The site on this target, phage minor structural protein GP20 from Anaerocolumna, poses a mixed chemical problem. Its helices expose leucine, methionine and tyrosine side chains among glutamates and lysines, so a binder has to cover greasy surface while accommodating the charges around it.

The target sequence is: MKKKQLLQLGLTEEISIKVLALYKEEQSVFIPKARFDEINQKKKELEWQVMHQKEQIDEMRGSNLICQKLKEEMLGLLWQAGQEKKKDEEKYRDVLLYSLLLERLSSYKYAELIFEKMDKQRLVLTPEGEVLGAEEEIERVRTAYQELFGLKNK

The starting design, an 89-residue minibinder, is: STFAEDARALGRFLRRHARNDEERDLTRRFERAIRELDLAEFVMVILNLAYIYKKTLPQSEFQEFADAAIKAGRQLVQARRERDAAERQ

Backbone model:
């Protein structure tokens, strides 16, 4: 609807402006059926996507719990073996440190080599299970051995 | 079940699921760790595989792997104890 059309119908310019304002205001309240159907279809698509993402998140959460239990069992075996043979304790400490850093390192193609280049004497294991000095050592290795930090394919 | 049975079951799982050179290398390292009763190497291999498999396997198959790895690991510790006891004789 244009002002020119209203003037052609014999309305004054003042009235035509008011009519256009009311028409525009009423039009902003109405959603055409085609637009309503489009929005509703998009809403259904988004709801479907949200449901599938929730299912994927639940699957990942379950797999992470399985992984954590497996890590705990493996480290328990090492701890037990270390108590029986103290000469193995240093070797098992390195495996423990690797297990704690693996979450950060597992996306890199050469995670084990990155860990091998880290100075384990500069790493401190806290009672809370954190590895202090890890970020500094990872960055030092990245600076010296950039080629090890390629991301895994697949 | 015996150590040999549990180790072979896990080995078959690893061979069945190996999809690239990294995973085939980990399978070879597993087999060597079993032969040598090398617990540290066994755990390193299992940890590396766990981070691969948690991203690549359905949860049910990853659970199967984890259960097999725990069984084999416990048997490996026991086999090491038997070896160590025999060496003191």
């Amino acid at each position: 609807m244009k002002k020119k059309q209203l003037l052609q119908l014999g309305l004054t310019e003042e009235i035509s402006i008011k009519v256009l304002a009311l028409y525009k205001e009423e039009q902003s309240v109405f959603i055409p059926k085609a637009r309503f159907d489009e929005i509703n279809q998009k809403k259904k698509e988004l709801e479907w996507q949200v449901m599938h993402q929730k299912e994927q998140i639940d699957e990942m959460r379950g797999s992470n719990l399985i992984c954590q239990k497996l890590k705990e069992e493996m480290l328990g075996l090492l701890w037990q073996a270390g108590q029986e043979k103290k000469k193995d304790e240093e070797k098992y400490r390195d495996v423990l440190l690797y297990s704690l850093l693996l979450e950060r390192l597992s996306s890199y193609k050469y995670a084990e080599l990155i860990f091998e280049k880290m100075d384990k004497q500069r790493l401190v294991l806290t009672p809370e299970g954190e590895v202090l000095g890890a970020e500094e050592e990872i960055e030092r290795v990245r600076t010296a051995y950039q080629e090890l930090f390629g991301l895994k394919n697949k | 079940s015996t150590f040999a049975e549990d180790a072979r079951a896990l080995g078959r799982f690893l061979r069945r699921h190996a999809r690239n050179d990294e995973e085939r290398d980990l399978t070879r390292r597993f087999e060597r760790a079993i032969r040598e009763l090398d617990l540290a190497e066994f755990v390193m291999v299992i940890l590396n595989l766990a981070y691969i498999y948690k991203k690549t396997l359905p949860q049910s198959e990853f659970q199967e792997f984890a259960d097999a790895a725990i069984k084999a690991g416990r048997q490996l510790v026991q086999a090491r104890r038997e070896r160590d006891a025999a060496e003191r004789q």

All structures and binding effects here are computed, not measured. Each step mutates the binder and compares the variant with the working design, the best so far, which changes only when a variant outperforms it.

## Step 1: Ile46Val

Ile46, in binder helix 3, packs against target Leu70 and Met74. Is Ile46Val predicted to retain less affinity than the working design?

No, about the same, so isoleucine stays. Valine reaches both residues, suggesting that the extra carbon adds little.

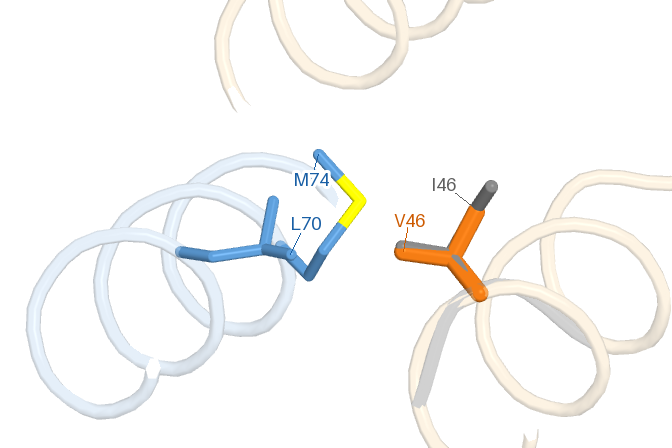
Ile46Val beside target Leu70 and Met74, with the old side chain gray, the new one orange and target residues blue. In every panel, a dashed line is a polar contact in that particular model; some don't hold up in repeat predictions, and the text doesn't count them.

## Step 2: Asp84Ala

Asp84, in helix 4, forms a salt bridge with target Lys85. Which is predicted to bind more tightly, Asp84Ala or the working design?

Neither; they look equivalent, and aspartate stays. Alanine makes no lasting contact, so the bridge is probably worth little, as is common where water competes.

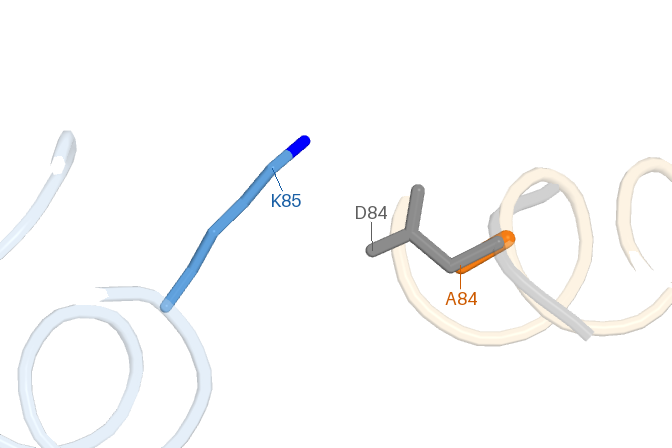
Asp84Ala with target Lys85.

## Step 3: Lys54Arg

Lys54, in helix 3, hydrogen-bonds to target Asn64, touches Cys67 and pairs with Glu103. How does Lys54Arg change predicted binding?

It leaves binding about as is, and lysine stays. Arginine reproduces all three interactions, so either long cation seems to serve.

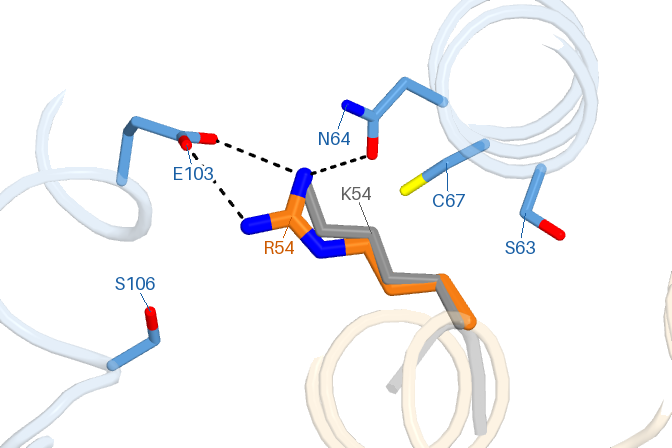
Lys54Arg with target Ser63, Asn64, Cys67, Glu103 and Ser106.

## Step 4: Val77Phe

Val77, in helix 4, touches only target Leu77. Is Val77Phe expected to retain less affinity?

No, it holds more and becomes the working design. The ring spans target Leu77, Gln80 and Ala81, and binder Leu39 now meets target Leu77 too. Burying more nonpolar surface is the likely benefit.

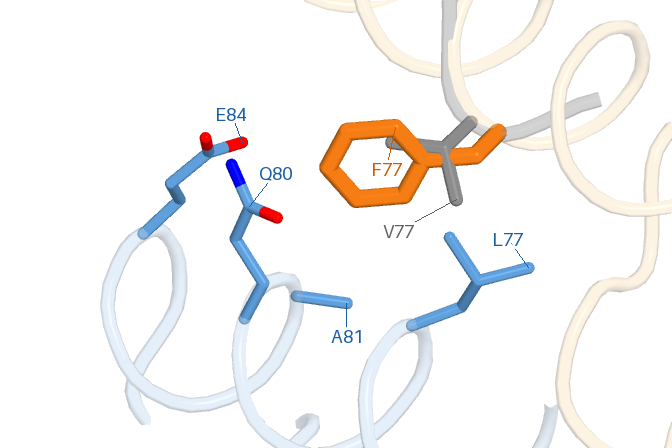
Val77Phe with target Leu77, Gln80, Ala81 and Glu84.

## Step 5: Leu39Phe, Leu47Ser, Tyr51Leu

In helix 3, Leu39 touches target Leu77 and Leu78, and Leu47 touches Lys71 and Ser99. Tyr51 lies against target Cys67, Leu102, Glu103 and Ser106, hydrogen-bonding to Glu103. Which binds more tightly in the model, the triple variant or the working design?

The variant, so all three mutations carry forward. Phe39 adds target Tyr92, Ser47 hydrogen-bonds to Ser99, and Leu51 still packs on Leu102, Glu103 and Ser106. Aromatic packing and a polar match may both help, but this step cannot separate them.

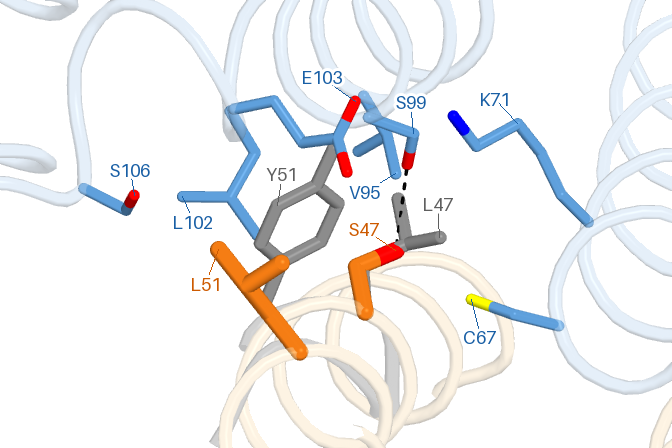
Tyr51Leu and Leu47Ser with target Cys67, Lys71, Ser99, Leu102, Glu103 and Ser106.

## Step 6: Arg29Asn, Ile46Leu, Ile70Val

Arg29, in helix 2, pairs with target Glu112. Ile46 touches target Leu70, and Ile70, in helix 4, touches Leu70 and Glu73. What do these mutations do to predicted binding?

They erode it and are dropped. Leu46 reaches target Leu70 and Met74, but Asn29 loses the bridge and Val70 only grazes the target. Either loss could be responsible.

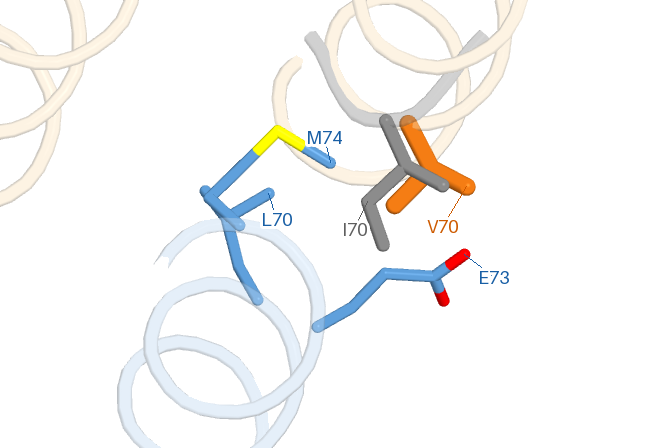
Ile70Val with target Leu70, Glu73 and Met74.

## Step 7: Ala50Phe, Phe62His, Phe77Trp

Ala50, in helix 3, skims target Cys67 and Leu70. In helix 4, Phe62 covers target Ser63, Ile66 and Cys67, while Phe77 covers Leu77, Gln80 and Ala81. Does this variant retain less predicted affinity?

Yes, far less, and it is discarded. Phe50 packs on target Cys67 and Leu70, but His62 leaves Cys67 while hydrogen-bonding to Ser63, and Trp77 shifts from Leu77 toward Glu84. Crowding or lost hydrophobic cover may explain it.

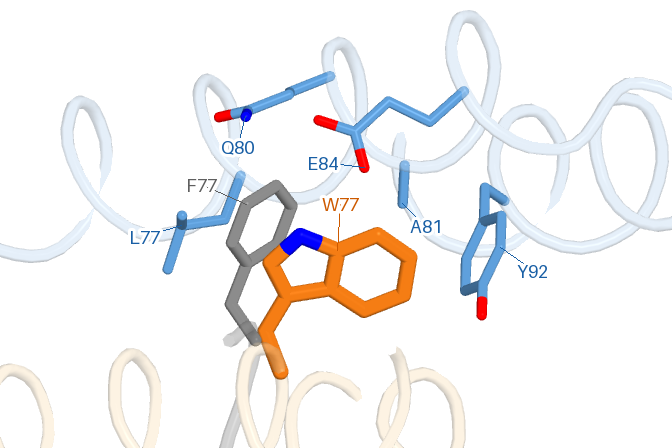
Phe77Trp with target Leu77, Gln80, Ala81, Glu84 and Tyr92.

## Step 8: Ala40Phe

Ala40, in helix 3, sits against target Lys91 and Tyr92. Which should bind more tightly in the model, Ala40Phe or the working design?

Neither, so alanine stays. The ring adds target Leu78, Ala81, Asp88 and Val95, but binder Phe39, Val43 and Ser47 each give up a contact. The gains and losses apparently cancel.

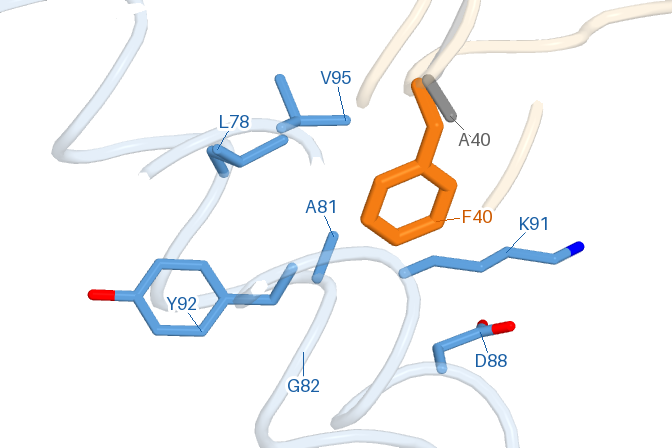
Ala40Phe with target Leu78, Ala81, Asp88, Lys91, Tyr92 and Val95.

## Step 9: Asn48Lys

Asn48, in helix 3, hydrogen-bonds to target Tyr98 and Glu112. How does Asn48Lys alter computed binding?

It weakens binding and is dropped. Lysine touches target Leu102 and pairs with Glu112 but abandons Tyr98, while the salt bridges from binder Glu22 and Arg29 disappear. It may compete with Arg29 for the same carboxylate.

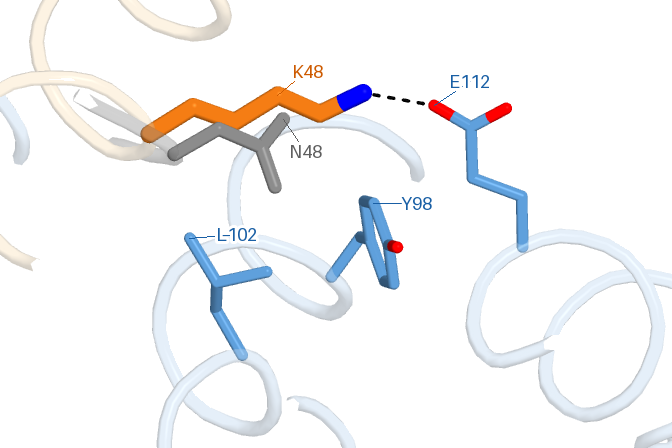
Asn48Lys with target Tyr98, Leu102 and Glu112.

## Step 10: Lys54Arg, Pro58Gln, Ala69Arg

Lys54 contacts target Ser63, Asn64, Cys67 and Glu103. Pro58, in a loop, brushes target Glu59, and Ala69, in helix 4, brushes Leu70 and Met74. Is this variant predicted to retain less affinity?

Yes, much less, so it is set aside. Arg54, tolerated earlier, keeps its partners, and Gln58 remains marginal. Arg69 presses on target Leu70, which binder Ile46 and Phe65 lose, making a bulky charge on this greasy patch the leading suspect.

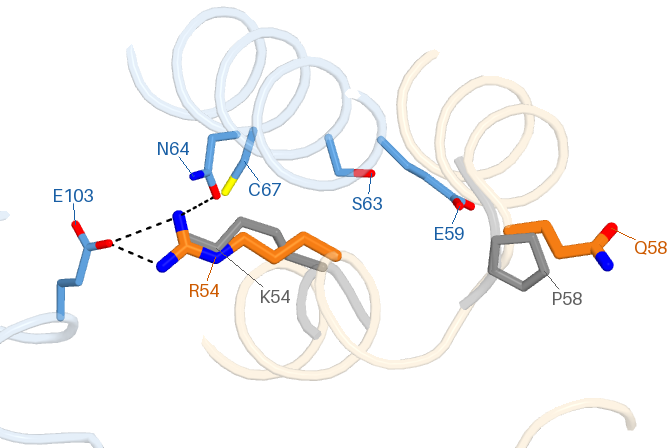
Lys54Arg and Pro58Gln with target Glu59, Ser63, Asn64, Cys67 and Glu103.

## Step 11: Ser47Glu, Gln59Glu, Ala66Ser

Ser47 hydrogen-bonds to target Ser99. In helix 4, Gln59 makes a backbone hydrogen bond with target Glu59 and touches Gly62 and Ile66, while Ala66 touches Leu70. Which is expected to bind more tightly, this variant or the working design?

The working design, by a wide margin. Glu47 keeps its hydrogen bond and gains a bridge to target Lys71, but binder Glu59 lies against target Glu59, and Ser66 loosens from Leu70. Repulsion and poorer packing could both contribute.

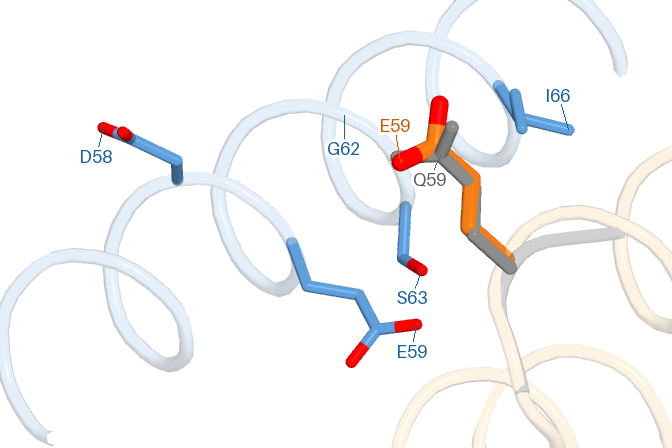
Gln59Glu with target Asp58, Glu59, Gly62, Ser63 and Ile66.

## Step 12: Phe39Leu

Phe39 packs against target Leu77, Leu78 and Tyr92. How does Phe39Leu change predicted binding?

It erodes binding, so phenylalanine stays. Leucine touches the same residues, so contacts alone say little; the ring may fill the space better. This reversal suggests that Phe39 contributed to the gain in step 5.

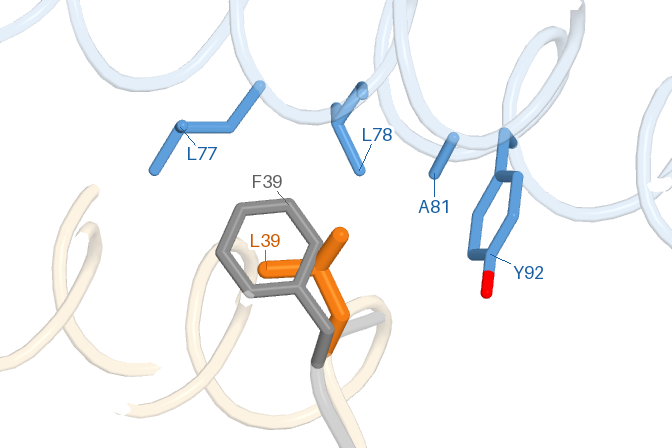
Phe39Leu with target Leu77, Leu78, Ala81 and Tyr92.

## Step 13: Phe39Leu, Met44Glu, Arg81Ala

Besides Phe39, this step replaces Met44, in helix 3, which lies on target Val95, Tyr98 and Glu112, and Arg81, in helix 4, which pairs with target Glu84. Does the variant retain less computed affinity?

Yes, far less, and it is discarded. Glu44 leaves target Val95 and sits near the like-charged Glu112, Ala81 loses the bridge, and binder Asn48 releases Tyr98. These changes probably compound the cost of Leu39.

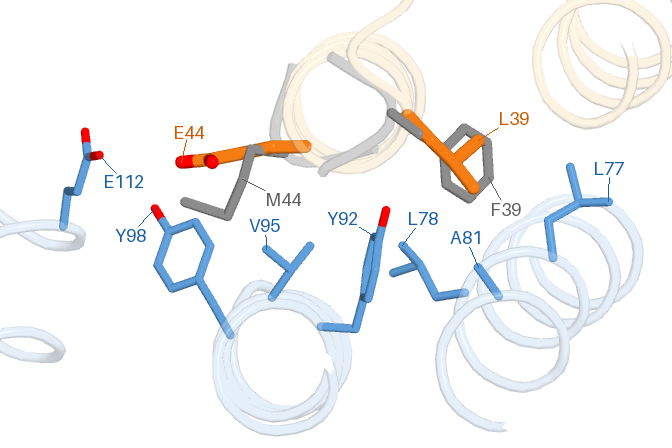
Phe39Leu and Met44Glu with target Leu77, Leu78, Tyr92, Val95, Tyr98 and Glu112.

## Step 14: Ile46Leu

Ile46 rests on target Leu70. Which is predicted to bind more tightly, Ile46Leu or the working design?

They look equivalent, and isoleucine stays. Leucine trades target Leu70 for Met74. The position seems to accept various aliphatic side chains, which points to the other mutations in step 6.

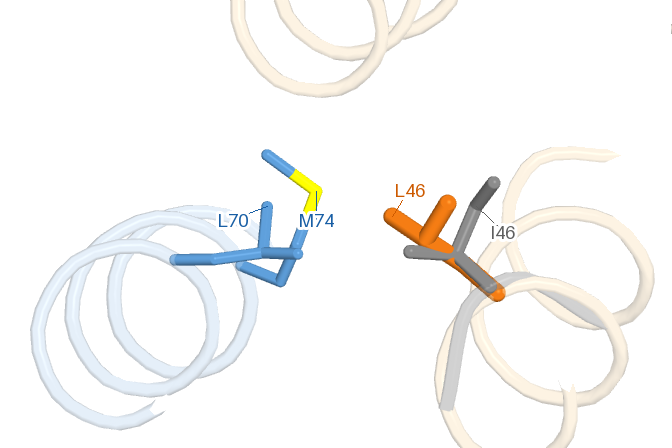
Ile46Leu with target Leu70 and Met74.

## Step 15: Phe39Trp, Leu51Val, Glu87Phe

Phe39 touches target Leu77, Leu78 and Tyr92, Leu51 touches Leu102, Glu103 and Ser106, and Glu87, in helix 4, grazes Lys85. What happens to modelled binding?

It falls sharply, and nothing is kept. Trp39 exchanges target Leu78 for Met74, Val51 reaches only Leu102, and Phe87 finds no stable partner. Poorer fit at 39, 51 or both is plausible.

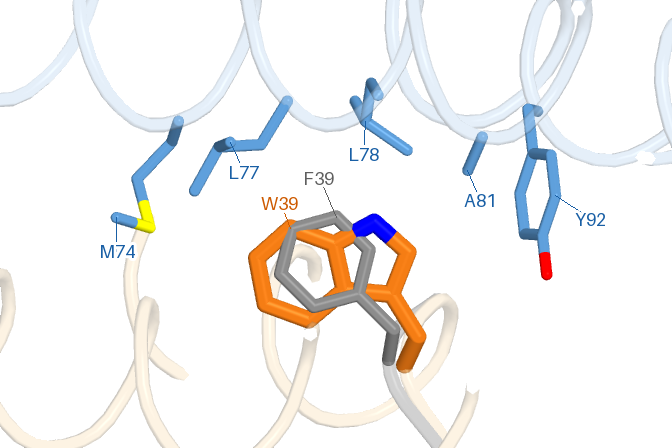
Phe39Trp with target Met74, Leu77, Leu78, Ala81 and Tyr92.

## Step 16: Gly73Pro

Gly73, within helix 4, lightly touches target Met74 and Leu77. Is Gly73Pro expected to retain less affinity?

Yes, far less, so glycine stays. Proline only grazes target Leu77, and binder Ile46, Phe65 and Ala66 all lose Leu70. Lacking a backbone amide hydrogen, proline probably distorts the helix.

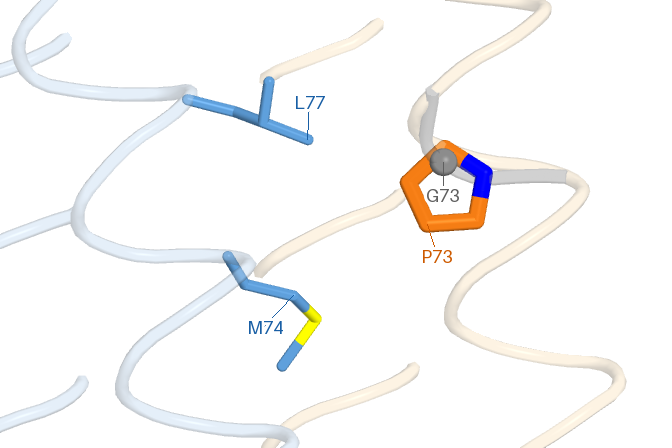
Gly73Pro with target Met74 and Leu77.

## Step 17: Glu22Asp, Phe39His, Gln59Lys

Glu22, in helix 2, pairs with target Lys152. Phe39 covers target Leu77, Leu78 and Tyr92, and Gln59 contacts Glu59, Gly62 and Ile66. Which binds more tightly in the model, this variant or the working design?

The working design, by far. Lys59 keeps the old contacts, but the shorter Asp22 loses its bridge, and His39 leaves target Leu77 and Tyr92, hydrogen-bonding to Asp88. A polar ring probably suits this hydrophobic spot poorly, though its share is uncertain.

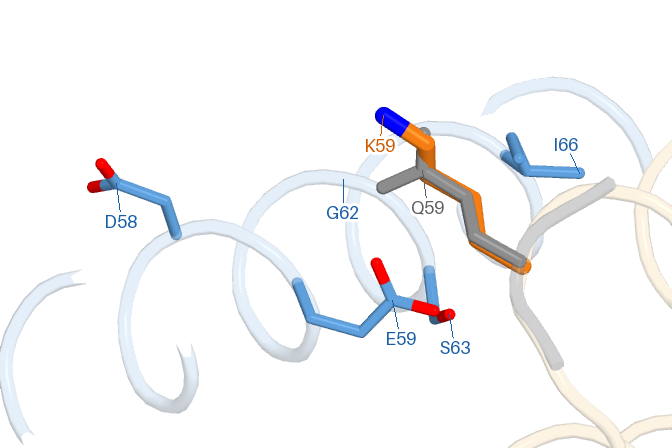
Gln59Lys with target Asp58, Glu59, Gly62, Ser63 and Ile66.

## Step 18: Phe39Tyr, Phe77Met, Arg81Met

Phe39 and Phe77 share target Leu77 among their packing partners, and Arg81 pairs with target Glu84. How do these mutations change predicted binding?

They erode it severely and are dropped. Tyr39 hydrogen-bonds to the backbone of target Met74 but loses Tyr92, and Met77 loses Gln80. Both Arg81 and binder Arg80 forfeit their bridges to target Glu84. The damage may be shared.

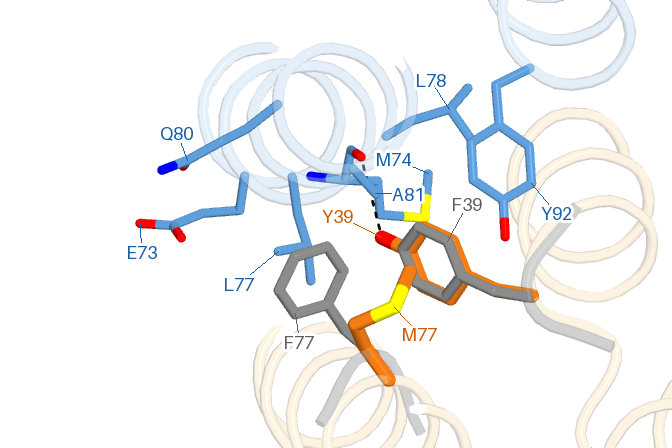
Phe39Tyr and Phe77Met with target Glu73, Met74, Leu77, Leu78, Gln80, Ala81 and Tyr92.

## The resulting design

The best design overall comes from step 5 and carries Leu39Phe, Leu47Ser, Tyr51Leu and Val77Phe. It is predicted to bind better than the start, through a confidently modelled interface.

Its sequence is: STFAEDARALGRFLRRHARNDEERDLTRRFERAIRELDFAEFVMVISNLALIYKKTLPQSEFQEFADAAIKAGRQLFQARRERDAAERQ

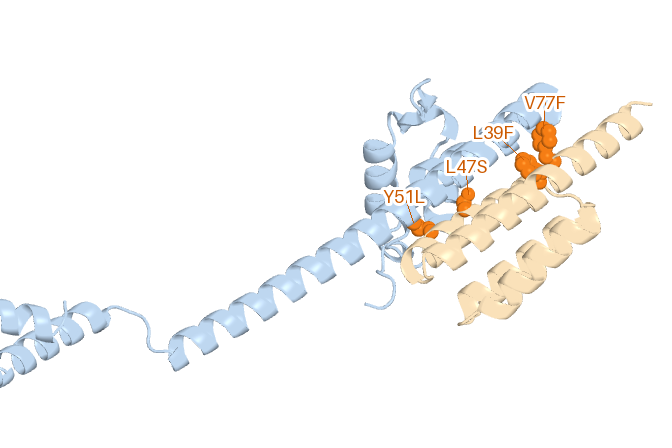
The final complex, with the target pale blue, the binder pale orange and side chains that differ from the start as orange spheres.

## What this target wants

The predictions favor phenylalanine at binder positions 39 and 77, around target Leu77, and single mutations support both. Binder helices 3 and 4 continue the nonpolar cover through Phe42, Val43, Met44, Leu51, Phe62, Phe65, Ala66 and Ile70, although these are not tested individually.

Among polar contacts, the predictions favor Asn48 over lysine beside target Tyr98 and Glu112. Ser47 and the salt bridges from binder Glu22, Arg29 and Arg81 seem worth keeping, on evidence from combined mutations only. There is latitude for isoleucine, valine or leucine at binder position 46, lysine or arginine at 54, alanine or phenylalanine at 40, and aspartate or alanine at 84.

The predictions disfavor proline at binder position 73. Less certainly, they argue against tryptophan at 39 or 77, polar rings at 39, acids facing the target's glutamates, and bulky charges against target Leu70.